Researcher: The target is a THUMP domain-containing protein from Nitrososphaerota.

Target sequence: MTGSGQQGSAISVKARAICGPTESEEKIRQAIVRALGLTREPSFTAHKLTGVFGEPITVLETELAGMDAEAALRRLEESLPSGYLEAGTESAGRVKTIHVRLNKQFALLGVIQPVSEDAIKIEIRIRKEY

Starting minibinder: MSEKEVEEKKKEIREFMLQYINYAKKIGNEKMAKEFEDGFKKFVESNDLKLGERLYKKINRILRSPDFQ

Computed backbone of the complex, before any changes:
């Protein structure tokens, strides 16, 4: 068992956030970048949807792999209580998935703060070594 | 409501549901995709506008919930 990264290596880190009509896509992307501890902007997918009132809804999503996913996992483990991470963890076979929800506004300021609503939703998939 | 208006509303509901089924699949949310797909199939099979309207409201509620994504 490793002491850091807990029981394996990160397969991927996915992050998504809703950008509403009154929010800046650029700032939401920056919030995600800072939440994941990245030094440069990754590739984003923009899911363009229409809400029930005809309003535009954009969901901005990125997925990290390799060294970037490992670094993001370590940053989040260092920044968040282990109890929070354990509560957000599911296991299925040799894959463990950690769910994290962070405040968009605090993330834009470089601050990692859990939130339940209007979050940057982060999904970390970890391959267990056994 | 006229027959034409009913059919236009059903078309709008189908397009709305397909949009969110596709989104759920793209983000890998299998539970959401299955839920939306099952509802869509029931709507298409029944061709019942009232069922379609209930499913439309359900998707809207899910979209606005704190657990959406």

All structures and binding outcomes here are computed, not measured.

What does the binder replacement Y20F do?

Modeller: It is predicted to weaken binding. Y20, in helix 1, rests against target L49 and hydrogen-bonds to the backbone of target T50. Phenylalanine lacks the hydroxyl for that bond, which may be why no reliable pose emerges.

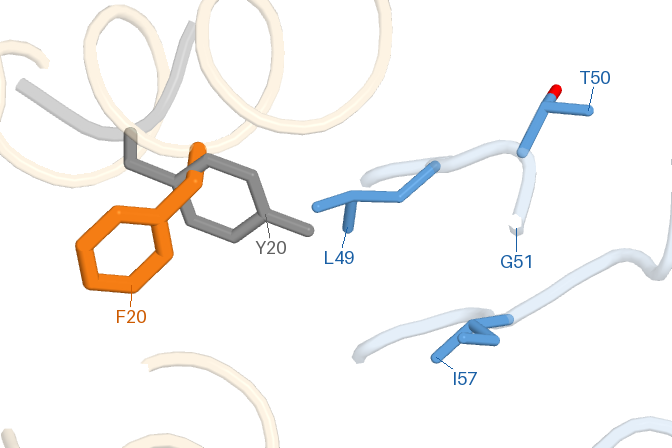
Y20F beside target L49, T50, G51 and I57, with the old side chain gray, the new one orange and target residues blue. The close-ups each come from a single predicted structure, whose polar contacts are dashed; the description keeps to bonds found in a majority of the models.

Researcher: And Q19Y, next door?

Modeller: That variant is less likely to bind, by the model. Q19 also touches target L49 and bonds to the T50 backbone. A rigid ring probably cannot stand in for its flexible amide, and the binder's placement becomes uncertain.

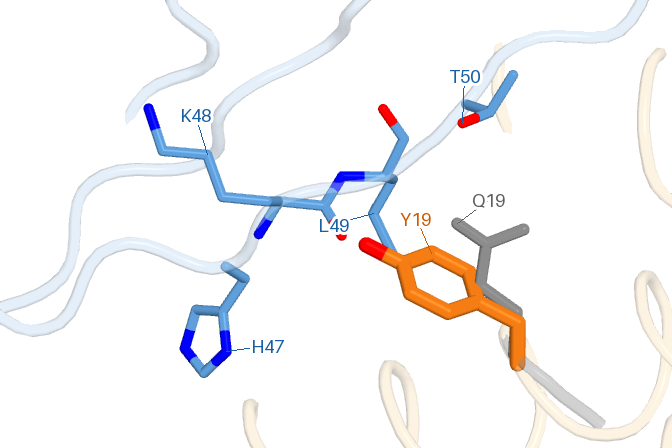
Q19Y overlaid on the earlier pose, near target K48, L49 and T50.

Researcher: What about N60P, in helix 3?

Modeller: It is expected to hurt. N60 lies against target V52, while the variant has no convincing pose. Proline lacks a backbone NH and may distort the helix.

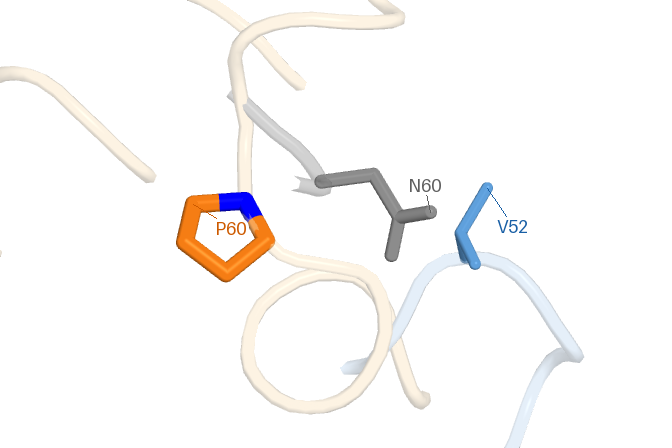
N60P overlaid on the earlier pose, near target V52.

Researcher: How do F16K, Y20F and Q69P fare together?

Modeller: Weaker binding is predicted, with no settled pose. A charge replaces the ring against target V52, Y20 loses its hydroxyl, and proline enters a tail that only grazed the target. Their separate effects are unresolved.

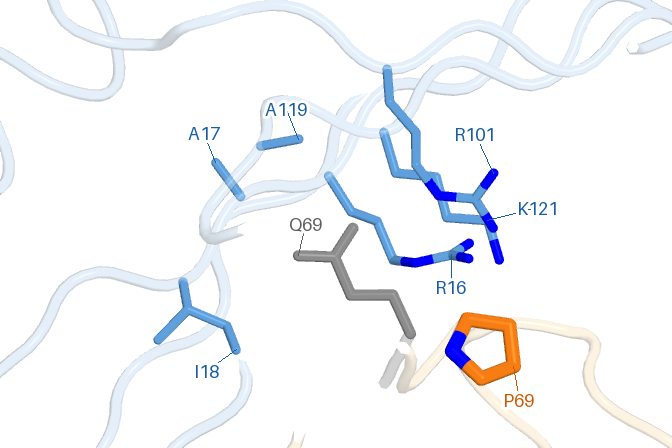
Q69P overlaid on the earlier pose, near target R16, I18, A119 and K121.

Researcher: And Y23R, K26Y and I27N, all in helix 1?

Modeller: These are expected to hurt. Y23 covers target H47, L49 and V59, I27 meets target R16 and H47, and K26 skims H47. The variant cannot be placed reliably, perhaps because polar replacements at 23 and 27 spoil that packing.

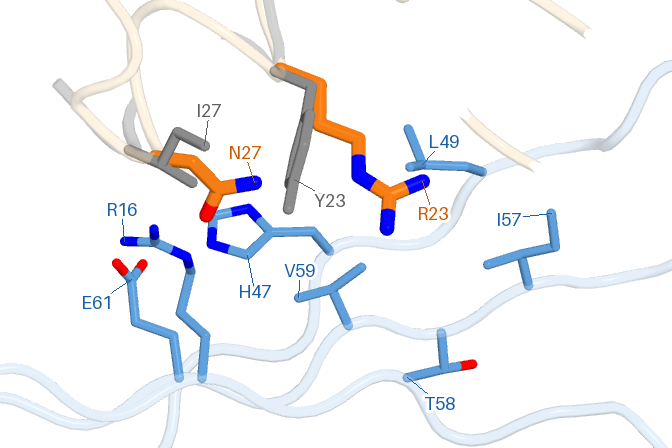
Y23R and I27N overlaid on the earlier pose, near target R16, H47, L49 and V59.

Researcher: What comes of Q19N, P66V and D67A?

Modeller: By the model, binding becomes less likely, so the start remains the running best. Asparagine may be too short for Q19's bond to target T50. The loop replacements alter residues near target E117 and K121, but without a dependable pose the cause stays open.

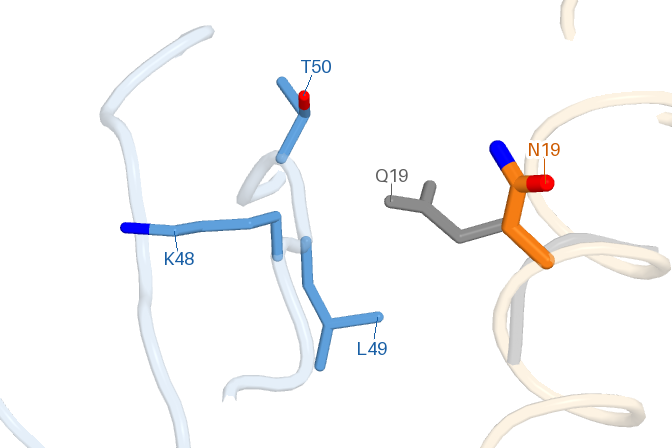
Q19N overlaid on the earlier pose, near target K48, L49 and T50.

Researcher: What about a round with N60S, P66K and Q69D?

Modeller: It is predicted to strengthen binding greatly, and all three enter the running best. Where Q69 made only glancing contact, D69 lies against target H99 and K121 and forms a salt bridge with R101. Binder position 66 moves from target E117 to R101, while S60 only brushes target V52. Elsewhere, binder F16, Q19 and Y56 gain contacts with target T50. An acid meeting a basic patch is a plausible explanation, though no replacement is isolated.

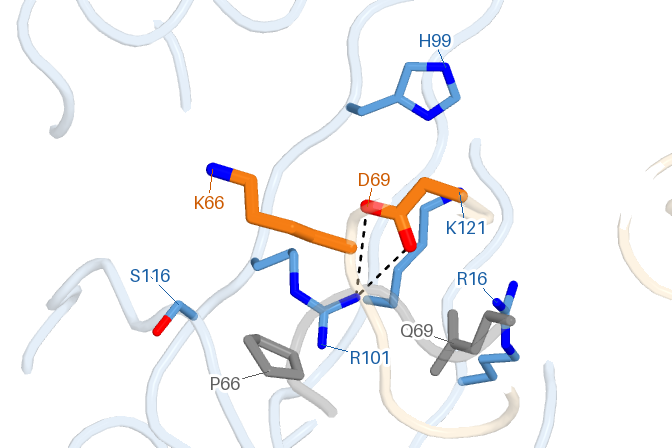
Q69D and P66K near target H99, R101 and K121, with the old binder overlaid on the new pose.

Researcher: What does Y20F do in this design?

Modeller: It is expected to hurt badly. Y20 here touches target L49 and T50 and still bonds to the T50 backbone. Without its hydroxyl, the pose is uncertain despite the new tail.

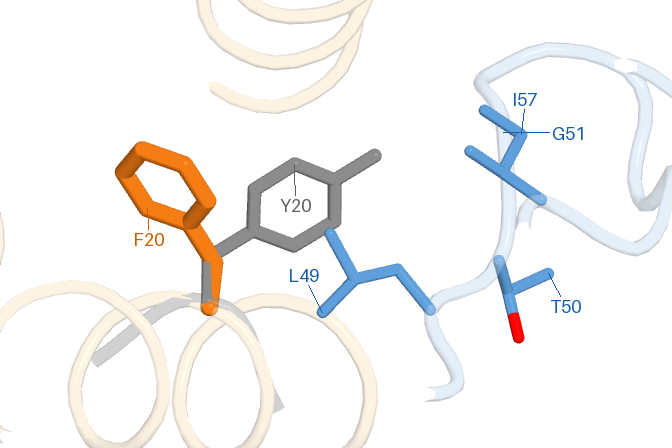
Y20F overlaid on the earlier pose, near target L49, T50 and G51.

Researcher: And Y56R, in helix 3?

Modeller: The model makes this far more likely to bind, and R56 joins the running best. Y56 bonded to the backbone of target T50 and G51 and lay against G51 and V52, whereas arginine scarcely reaches V52. Binder F16 now gains packing against G51 and V52. Removing one ring may let the other settle, although the contacts do not fully explain so large a gain.

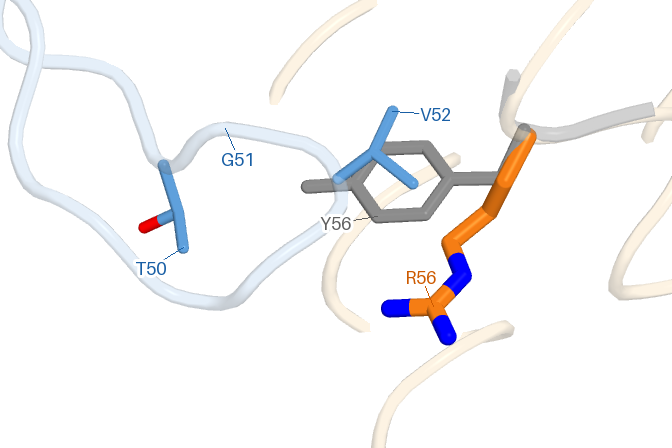
Y56R beside target T50, G51 and V52.

Researcher: How about F16K, Y20F and K66P?

Modeller: Much weaker binding is predicted. F16 spanned target T50, G51 and V52, but K16 keeps only T50, and F20 makes no lasting contact. P66 touches target R101, S116 and E117, while binder R64 loses its backbone bond to R101. The new loop contacts apparently cannot offset the losses.

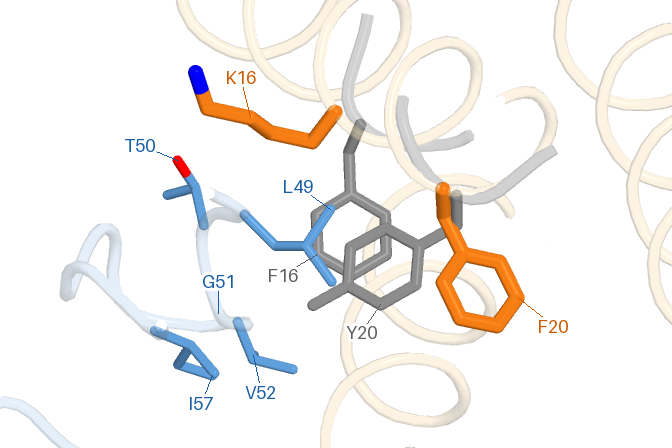
F16K and Y20F beside target L49, T50, G51 and V52.

Researcher: And Y20F alone, with R56 in place?

Modeller: Binding is far less likely, by the model, and no trustworthy pose remains. Since only the hydroxyl differs, this again points to its bond with the target T50 backbone.

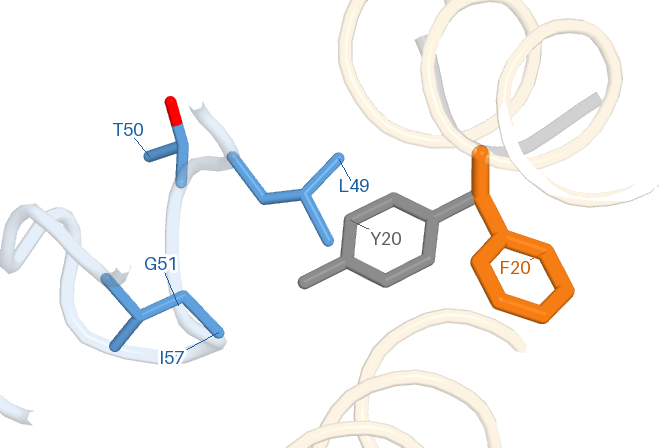
Y20F overlaid on the earlier pose, near target L49, T50 and I57.

Researcher: What does F68M do in the tail loop?

Modeller: Predicted binding is essentially unchanged, and the running best keeps F68. The phenylalanine has no persistent target contact, and methionine merely grazes target K121. Binder S65 gains a backbone bond to target R101, without evident benefit.

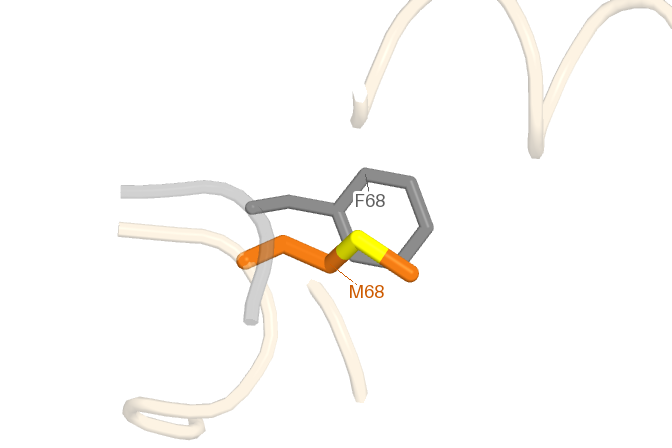
F68M, with no target residue close enough to be drawn.

Researcher: What about Y20V?

Modeller: It is predicted to weaken binding sharply, leaving the placement unresolved. Valine has neither the ring that meets target L49 nor the hydroxyl that reaches T50. As with phenylalanine, being hydrophobic seems insufficient.

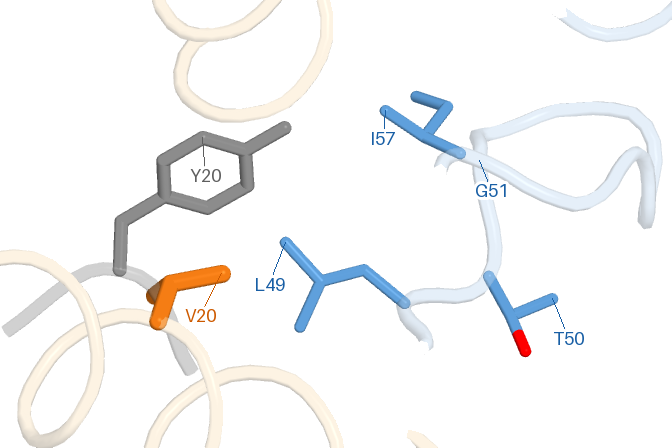
Y20V beside target L49, T50, G51 and I57.

Researcher: And a round combining R56Y, L63A and R64F in helix 3?

Modeller: That is expected to hurt greatly. L63 and R64 both lay against target I18, with L63 also on L49, and their backbones bonded to target K121 and R101 respectively. Now the pose shifts: F64 lands among target K27, I28 and L108, while A63 and Y56 make only faint contact. Binder F16 also leaves target G51 and V52. Lost packing may unseat the helix, but the return of Y56 could contribute too.

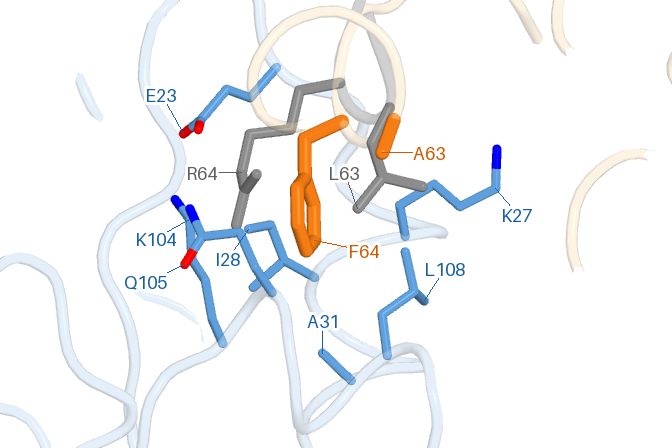
R64F and L63A near target K27, I28 and L108, with the old binder overlaid on the new pose.

Researcher: How does Q19L fare?

Modeller: It is much less likely to bind, by the model, and finds no clear pose. In the running best, Q19 bonds to the backbone of target K48 and T50. Leucine is similar in size but cannot make those bonds. Together with the tyrosine and asparagine variants, this suggests that both the amide and its reach matter.

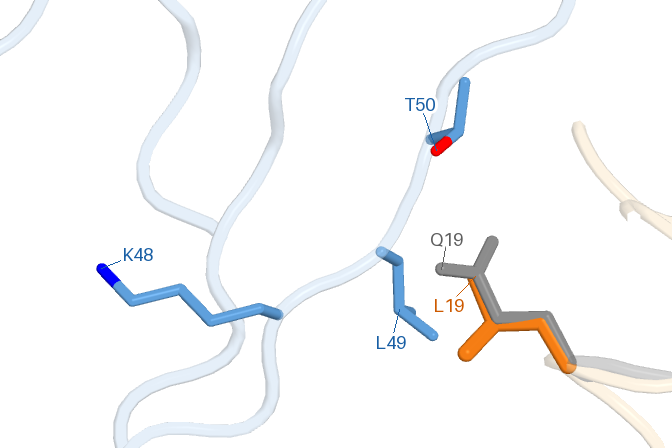
Q19L overlaid on the earlier pose, near target K48, L49 and T50.

Researcher: What happens with D69Y?

Modeller: Predicted binding weakens markedly. D69 forms salt bridges with target R101 and K121 in the running best. Tyrosine instead lies along target R16, A17, I18 and K121, with hydrogen bonds to R16 and A119, and binder R64 loses its bond to R101. Charge pairing appears worth more here than the added packing.

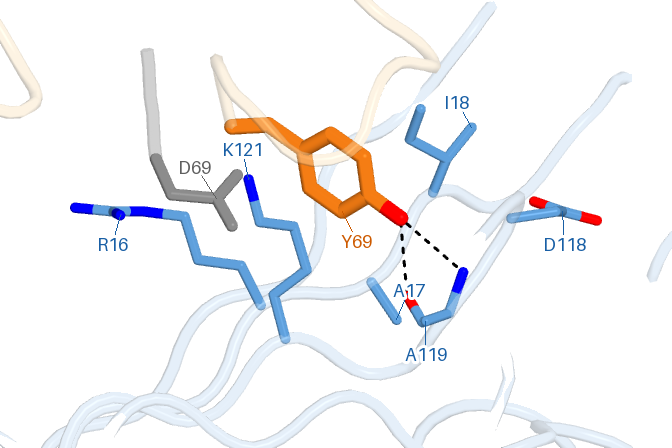
D69Y near target R16, I18, A119 and K121, with the old binder overlaid on the new pose.

Researcher: And Y23E?

Modeller: This replacement is expected to hurt severely, and the binder no longer docks convincingly. Y23 lays a broad ring over target H47, L49 and V59. Glutamate, like the earlier arginine, puts a charge on a largely nonpolar patch, where shedding water is probably costly.

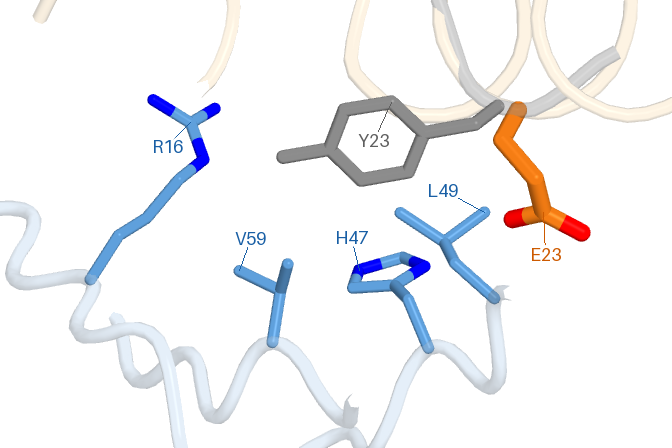
Y23E overlaid on the earlier pose, near target H47, L49 and V59.

Researcher: What about F16L, K26R and S65T?

Modeller: Together they are predicted to weaken binding substantially. L16 keeps target T50 but loses G51 and V52, R26 still only skims target H47, and T65 meets target E117. Binder D67 gains a salt bridge with target R16, but binder I27 loses R16, and R64 and K66 let go of target R101. Reduced coverage at 16 and rearranged tail contacts could both be responsible.

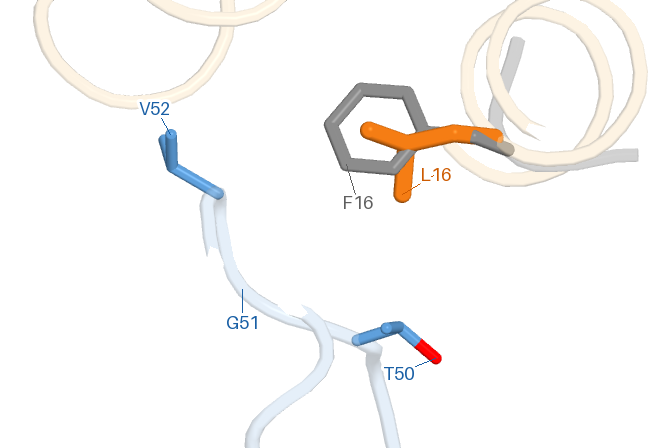
F16L beside target T50, G51 and V52.

Researcher: Which design is best overall?

Modeller: The one carrying Y56R, N60S, P66K and Q69D. It has a confidently predicted interface and is far more likely to bind than the start, by the model.

Its sequence: MSEKEVEEKKKEIREFMLQYINYAKKIGNEKMAKEFEDGFKKFVESNDLKLGERLRKKISRILRSKDFD

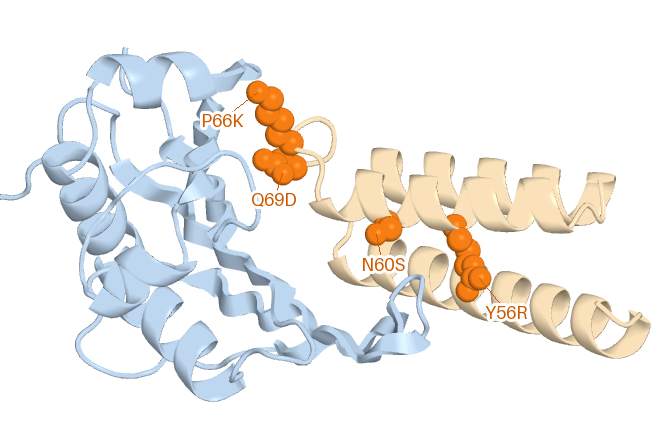
The final complex, with the target pale blue, the binder pale orange and side chains that differ from the start as orange spheres.

Researcher: What does this target want from a binder?

Modeller: The predictions favor a helix that hydrogen-bonds to the target's strand backbone at K48 and T50, using glutamine at binder position 19 and tyrosine at 20. Around those bonds, they favor hydrophobic cover: binder F16 over target T50 to V52, Y23 over target H47, L49 and V59, and I27 against target R16 and H47.

Further along, the preferred design rests binder L63 and R64 on target I18, sets K66 against target R101, and pairs an acidic residue at 69 with target R101 and K121. Support for positions 16, 27, 63, 64 and 66 comes only from contacts and combined replacements. Arginine is favored over tyrosine at 56 despite making less contact, and 68 tolerates methionine.

The predictions argue against removing the hydroxyl at 20, altering the amide at 19, charging 23, trading the acid at 69 for a ring, or putting proline at 60 within helix 3.